# Fitting a minibinder to a cupin's β-sheet

The surface covered by this 89-residue minibinder is a largely hydrophobic stretch of β-sheet, bordered by loops and charged side chains. It belongs to a cupin domain-containing protein from Desulfovibrionaceae.

Target sequence: MAGQQDQSPHYAIAGRQSIVETPDVRVTLMTLAPGEATPWHSHSAITDTAFRLDGEVEVQAREPEEAIRLLPGEPCRMEPGRAHRVVNAGQTHCRFLLVQGVGPYDFLKV

Starting binder: MSKKEEEAEELLLKLKYALIAYIMQYNGLKDKSKKRFKLMMKNALLLKELFKEVLSQVSDPEVRKIGEKRLKEMERMIEEERRKYEKRQ

Predicted starting complex, target first:
């Protein structure tokens, strides 16, 4: 059992490219095809911060319920413990940058 | 602009976004020990140095001008975090 091995989530999306990966921060380019979404999930320690790059990107969250359509250059933050997912809200592929820190990474499906 | 330079420009933007987000996340922590600060600073400087490396590969004057401005902004962000930490000591 490898406690420090890659804990990247196993779900199908059009693309996932690691740009930076350290124990304290991960930077990933995410690509969703039309109709794709990440699972609903949370993280125990890290904050997810998303930046829209192309297409239409919506971050959905619970408690409270929110749906946030991302604007270019504006960070969208999901605090540790808060359930959320990212949805392609458009008819073309979308891309967003995901910056995950500070601290150890995990992925908790909810 | 060539495809290679477009990719470099996109990477520059991603690295600036990464630094912004990482510092924001650090500032959201309730406990900012010396060990935590040193780790944040190490990773923030890593992101800045990667930015400088990518920028050194760019020849387009417009991309270079924007990149240099962004680099100065990143340097100011990092210096501000250093100043904040020193005030807490």

The binder's first helix lay across the sheet, covering target residues I19, V27, F51, L97 and V99. Its second helix followed the edge formed by the target's V20, D24 and V25.

All structures and outcomes here are model predictions, untested by experiment. Each variant was built from and compared with the template, meaning the best design so far, and its edits were kept only if it improved on that template. Edited positions always belong to the binder.

## 1. Positions 10, 11, 18 and 43

The first variant changed E to R at position 10, L to N at 11, A to G at 18 and N to Y at 43. It was a far poorer predicted binder and could not be placed reliably on the target. Glycine may have loosened the first helix while removing the methyl group that met target V27, but any of the edits could have contributed.

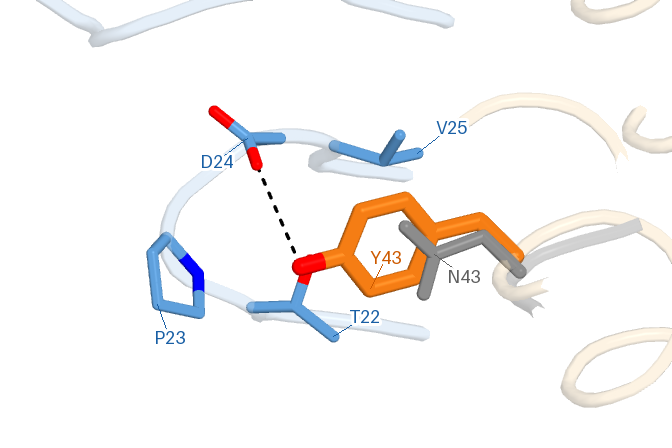
N to Y at position 43 near target T22, D24 and V25, with the old side chain gray, the new one orange and target residues blue. Dashes in these pictures mark polar contacts in a single prediction; the text follows the consensus of the predictions, so the two can differ.

## 2. Positions 11, 18, 29 and 46

Changing L to I at position 11, A to S at 18, L to I at 29 and L to N at 46 had a strongly negative predicted effect. S18 still met target V27, but the binder shifted, with K14 leaving target I19 and M24 leaving target P75. A hydroxyl may be poorly suited to the greasy surroundings of position 18.

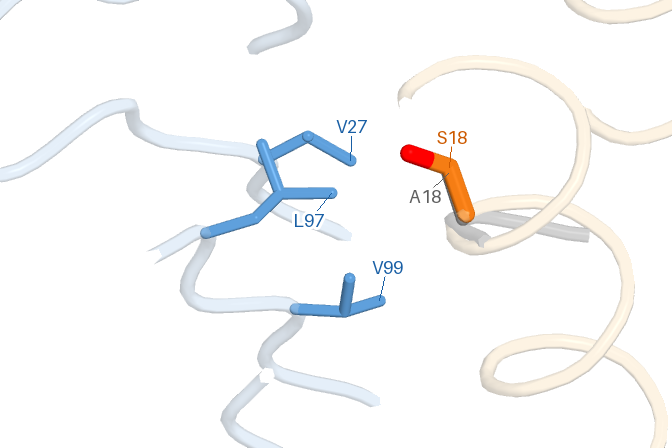
A to S at position 18, with target V27, L97 and V99.

## 3. Positions 42 and 50

K to A at position 42 and L to K at 50 gave a far better predicted binder. Neither new side chain held a steady contact with the target, although binder N43 gained a hydrogen bond to target T22. Alanine may have steadied the second helix, but the contacts hardly explain so large a gain. Both edits entered the template.

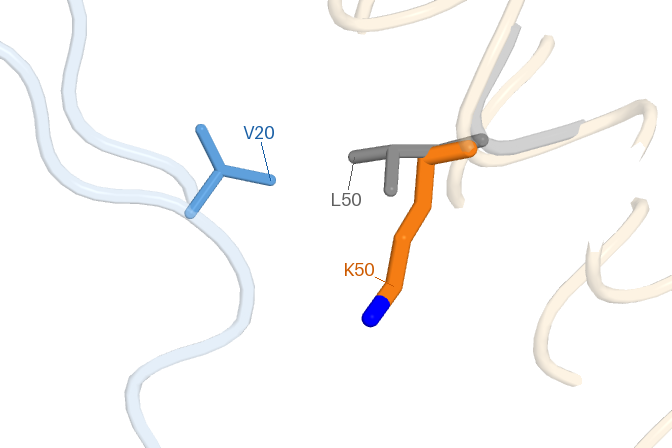
L to K at position 50, with target V20.

## 4. Positions 36 and 39

R to V at position 36 with L to F at 39 was predicted to be very harmful. The arginine had formed a salt bridge with target D24, and the leucine had rested against the same residue. No dependable complex emerged, so the effects of lost charge and altered shape could not be separated.

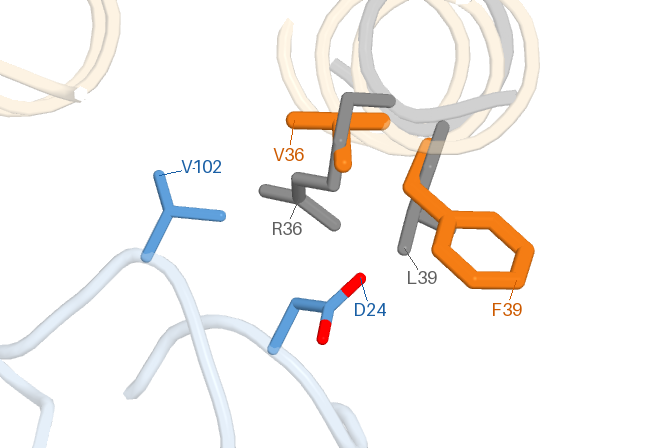
R to V at position 36 and L to F at 39, with target D24 and V102.

## 5. Positions 21, 22, 36 and 39

This variant combined A to Y at position 21, Y to I at 22, R to Y at 36 and L to N at 39. It was far inferior by the score, and its placement was uncertain. A21 had nestled against target T49, F51 and V99, where tyrosine probably lacked room. The other edits replaced every side chain that had held target D24.

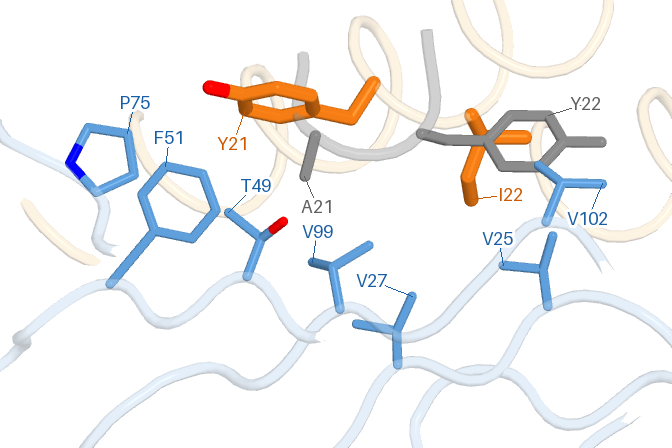
A to Y at position 21 and Y to I at 22, with target V25, T49, F51 and V99.

## 6. Positions 10 and 46

E to Q at position 10 and L to K at 46 produced a much poorer predicted binder. The salt bridge to target R95 disappeared, K46 only grazed target T22, and binder Y17 lost target L97. Lysine may fit badly near the hydrophobic target V20, though these changes do not clearly account for the size of the drop.

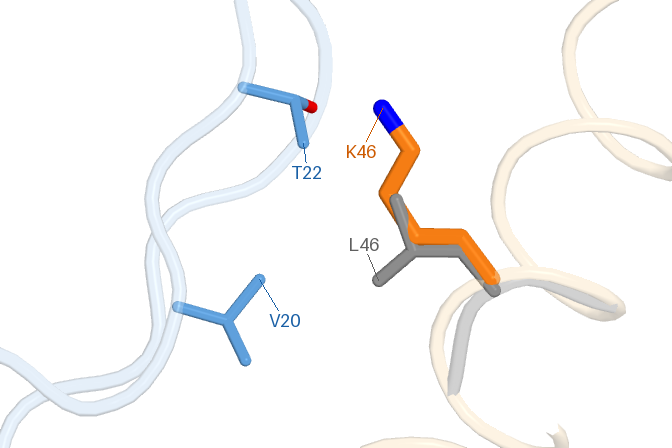
L to K at position 46, with target V20 and T22.

## 7. Positions 14 and 36

K to Y at position 14 with R to K at 36 was predicted to be harmless, but no improvement. Tyrosine kept the contacts with target I19, L29 and L97, added L53, and replaced a like-charge encounter with target R95 by a hydrogen bond. Losses elsewhere, including position 36's salt bridge to target D24, may have offset this. The template stayed unchanged.

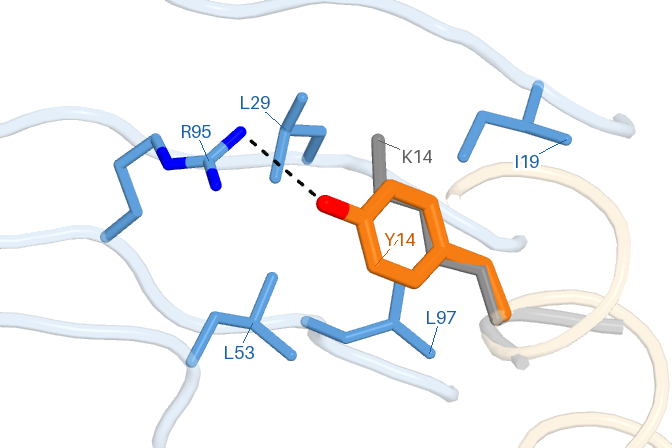
K to Y at position 14, with target I19, L29, L53, R95 and L97.

## 8. Positions 14, 17, 39 and 43

The edits were K to W at position 14, Y to V at 17, L to H at 39 and N to H at 43. Their predicted effect was negative. Tryptophan reached target L53, but V17 retained only target F51 from the tyrosine's broad footprint, and H43 lacked the hydrogen bond to target T22. Those losses plausibly outweighed the added packing.

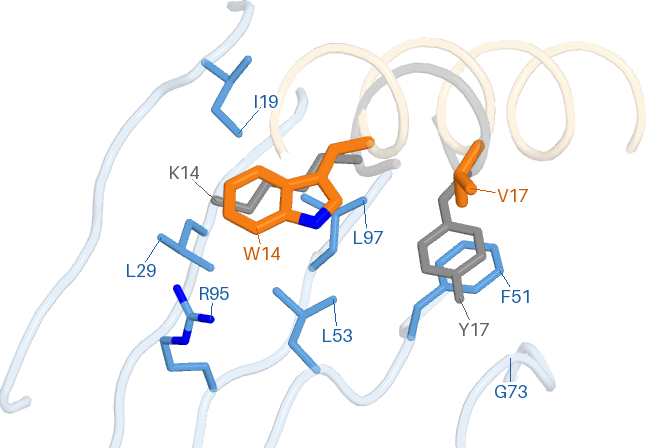
K to W at position 14 and Y to V at 17, with target I19, F51, L53 and L97.

## 9. Positions 18 and 39

With A to Y at position 18 and L to K at 39, the design was far inferior by the score. It had no convincing bound arrangement. Alanine had sat directly against target V27, so a large ring there may have propped the helix off the sheet.

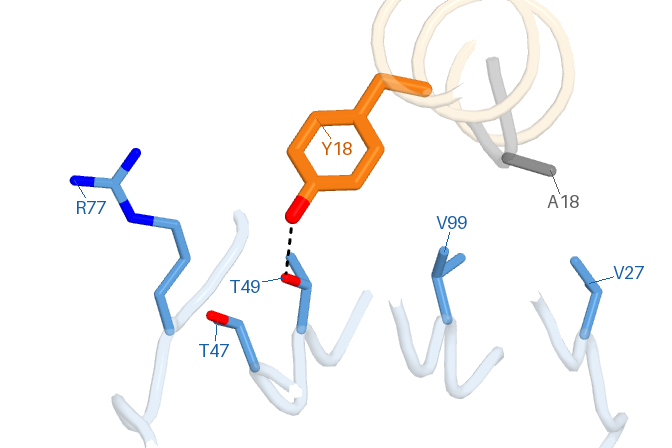
A to Y at position 18, with target V27, T49 and V99.

## 10. Positions 10 and 46

E to R at position 10 and L to Y at 46 had a roughly neutral predicted effect and were not kept. The salt bridge to target R95 was lost, while Y46 settled against target V20 and T22, and binder K50 also reached V20. Either the bridge mattered little or the new packing compensated for it.

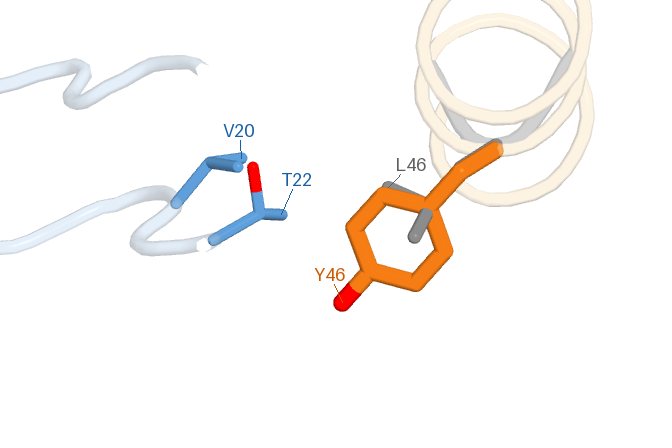
L to Y at position 46, with target V20 and T22.

## 11. Positions 14, 22, 36 and 39

Combining K to L at position 14, Y to F at 22, R to K at 36 and L to Y at 39 made a far poorer predicted binder. L14 stayed on the hydrophobic patch, but target D24 lost both its hydrogen bond from the tyrosine hydroxyl and its salt bridge. Binder N43's bond to target T22 and L47's contact with target V20 also went, suggesting that this whole edge had loosened.

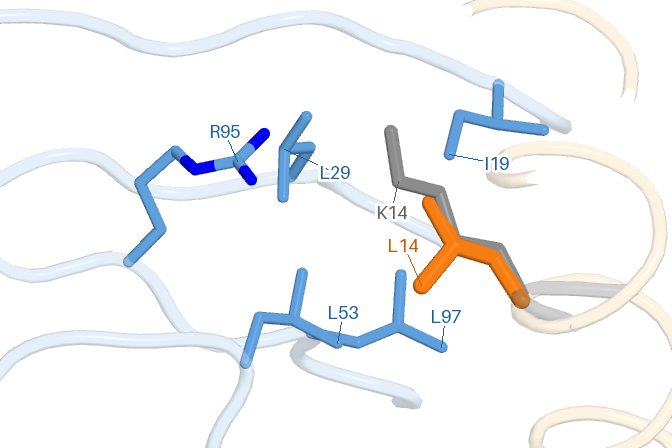
K to L at position 14, with target I19, L53 and L97.

## 12. Positions 17, 22, 31 and 76

Y to K at position 17, Y to L at 22, D to K at 31 and R to E at 76 were together predicted to be very harmful. K17 kept only target F51, and L22 only target V102. Positions 31 and 76 had no lasting target contact before or after, making the lost aromatic rings the likelier cause.

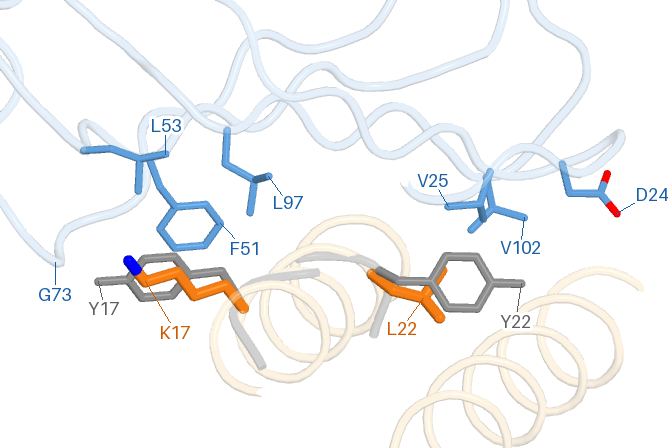
Y to K at position 17 and Y to L at 22, with target D24, F51, L97 and V102.

## 13. Positions 17 and 21

Pairing Y to K at position 17 with A to I at 21 had a large negative predicted effect. Isoleucine kept alanine's partners, whereas lysine gave up target L53, G73 and L97. A flexible, charged chain probably covered this patch poorly, though extra bulk at 21 may also have hurt.

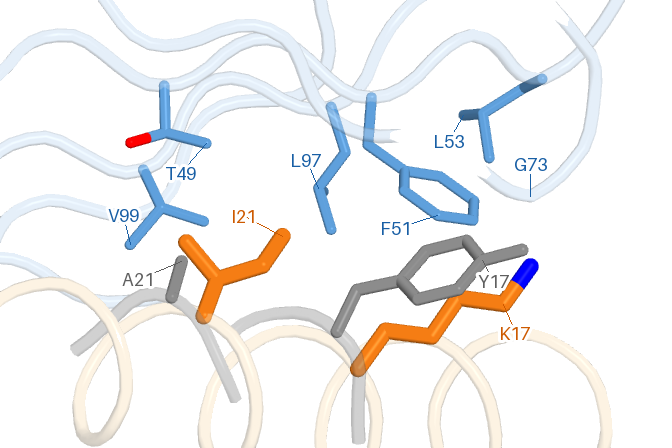
Y to K at position 17 and A to I at 21, with target T49, F51, L53 and V99.

## 14. Positions 17 and 25

The variant carrying Y to F at position 17 and Q to I at 25 was far inferior by the score. Phenylalanine preserved most of tyrosine's contacts but missed target L97. Glutamine had hydrogen-bonded to target T49 and to the backbone of T47, V99 and G101. Isoleucine occupied much the same spot, possibly covering polar groups without offering them a partner.

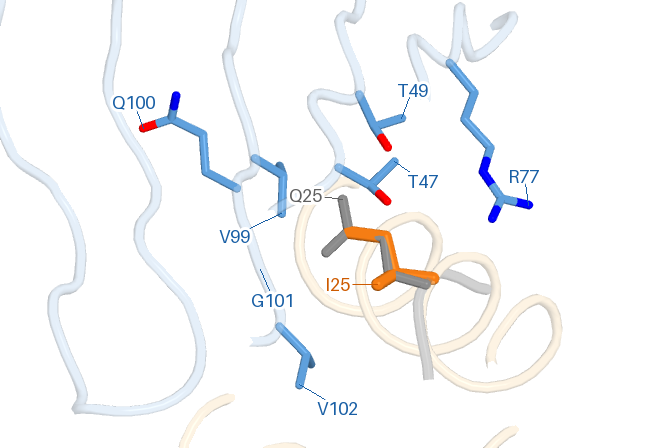
Q to I at position 25, with target T47, T49, G101 and V102.

## 15. Positions 6, 14, 25 and 39

E to K at position 6, K to M at 14, Q to S at 25 and L to I at 39 yielded a better predicted binder. Methionine lay against target I19, L29, L53 and L97 without placing a positive charge beside R95. Serine traded glutamine's hydrogen bonds for one to target R77, I39 stayed against target D24, and K6 made no steady contact.

Binder L11, A18 and K50 also gained packing, against target I19, V99 and V20 respectively, while Y17 lost target L53. Reduced repulsion and a closer fit are plausible explanations, but no single edit can take the credit. All four joined the template.

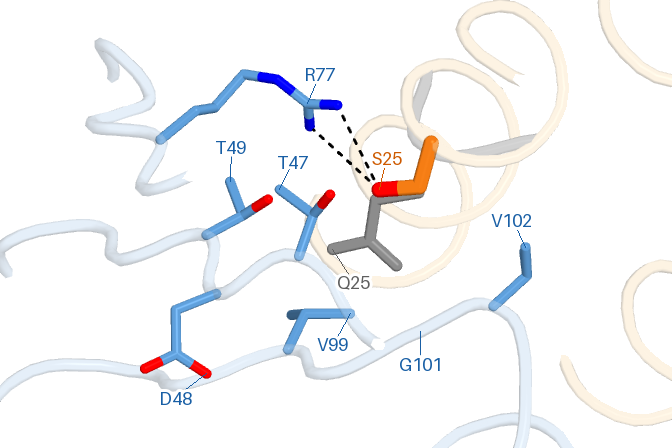
Q to S at position 25, with target T47, T49, R77 and G101.

## 16. Positions 11, 25, 36 and 47

Changing L to M at position 11, S to T at 25, R to E at 36 and L to F at 47 left the design about level by the score. Threonine preserved the hydrogen bond to target R77, and M11 still met target I19. F47 spread across target V20, V25 and V27, perhaps making up for the lost salt bridge to target D24. The edits were not kept.

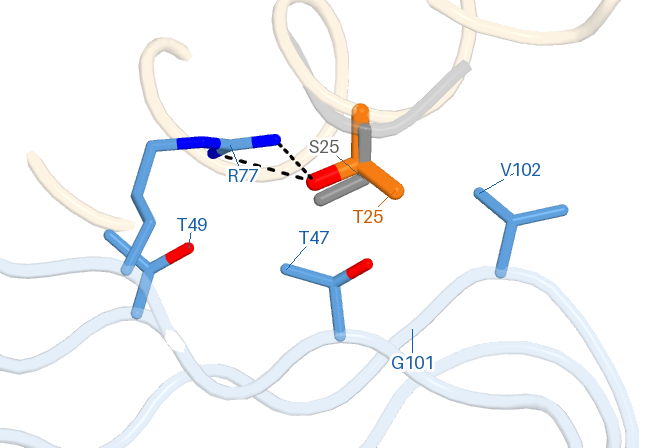
S to T at position 25, with target R77 and V102.

## 17. Positions 15, 24, 29 and 47

L to N at position 15, M to L at 24, L to F at 29 and L to Q at 47 were predicted to be highly harmful as a set. The binder's position could not be established. In the template, M24 had lain against target P75 and R77, L47 had met target V20, and L15 had brushed target I19 and V20. Making both of these leucines polar may have disrupted the interface or the binder's own core.

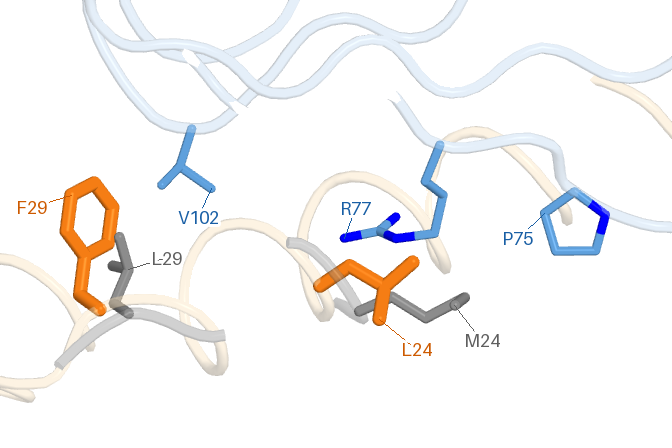
M to L at position 24 and L to F at 29, overlaid on the template's pose, with target P75, R77 and V102.

## 18. Positions 15, 22, 25 and 39

L to H at position 15, Y to A at 22, S to D at 25 and I to V at 39 gave a much poorer predicted binder. With no trustworthy complex, the cause remained uncertain. One candidate was the removal of the tyrosine that had spanned target D24, V25 and V102.

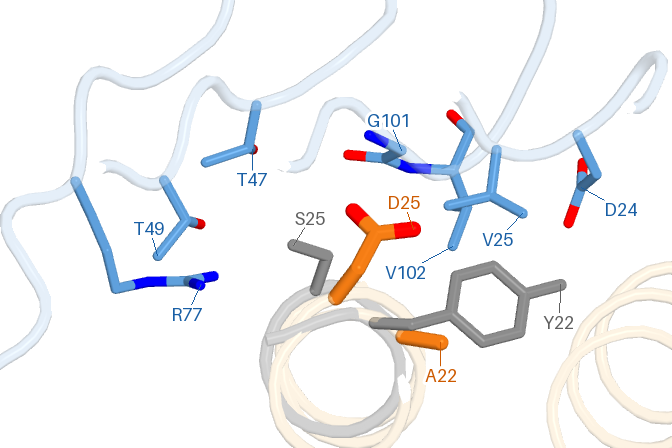
S to D at position 25 and Y to A at 22, overlaid on the template's pose, with target D24, V25, R77 and V102.

## The resulting design

Variant 15 was the best overall, a far better predicted binder than the start, with a confidently modelled interface. It carried E to K at position 6, K to M at 14, Q to S at 25, L to I at 39, K to A at 42 and L to K at 50.

Final binder: MSKKEKEAEELLLMLKYALIAYIMSYNGLKDKSKKRFKIMMANALLLKEKFKEVLSQVSDPEVRKIGEKRLKEMERMIEEERRKYEKRQ

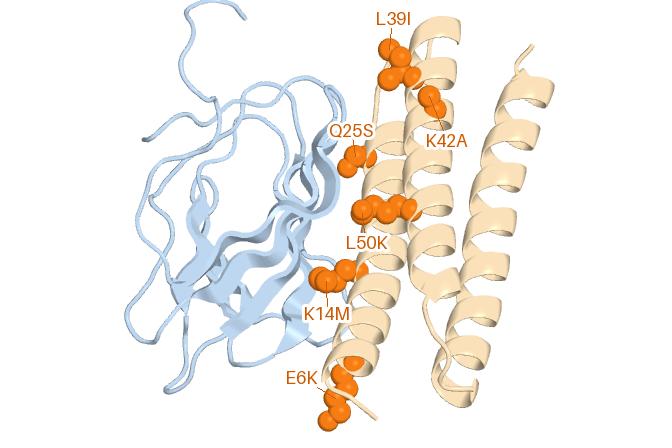
The final complex, with the target pale blue, the binder pale orange and side chains that differ from the start as orange spheres.

## What this target wants

Because edits always came in groups, preferences at single positions are inferences. On the binder's first helix, the predictions favor a hydrophobic face with large and small side chains in the appropriate places: an uncharged residue such as methionine at 14, tyrosines at 17 and 22, and alanines at 18 and 21, where the helix lies against the sheet. They also favor a neutral hydrogen-bonding residue at 25, such as serine or threonine facing target R77, beside the retained M24.

On the second helix, the predictions favor leucine or isoleucine at 39, asparagine at 43 to bond with target T22, and a hydrophobic residue at 47 over target V20, together with the A42 and K50 pair. The salt bridges from binder E10 and R36 appeared negotiable, since each was lost without a net penalty in variants that added packing elsewhere.

The predictions argue against replacing either tyrosine, moving away from alanine at 18 or 21, placing isoleucine or aspartate at 25, and putting asparagine, glutamine or lysine in place of the leucines around target V20 at positions 15, 46 and 47.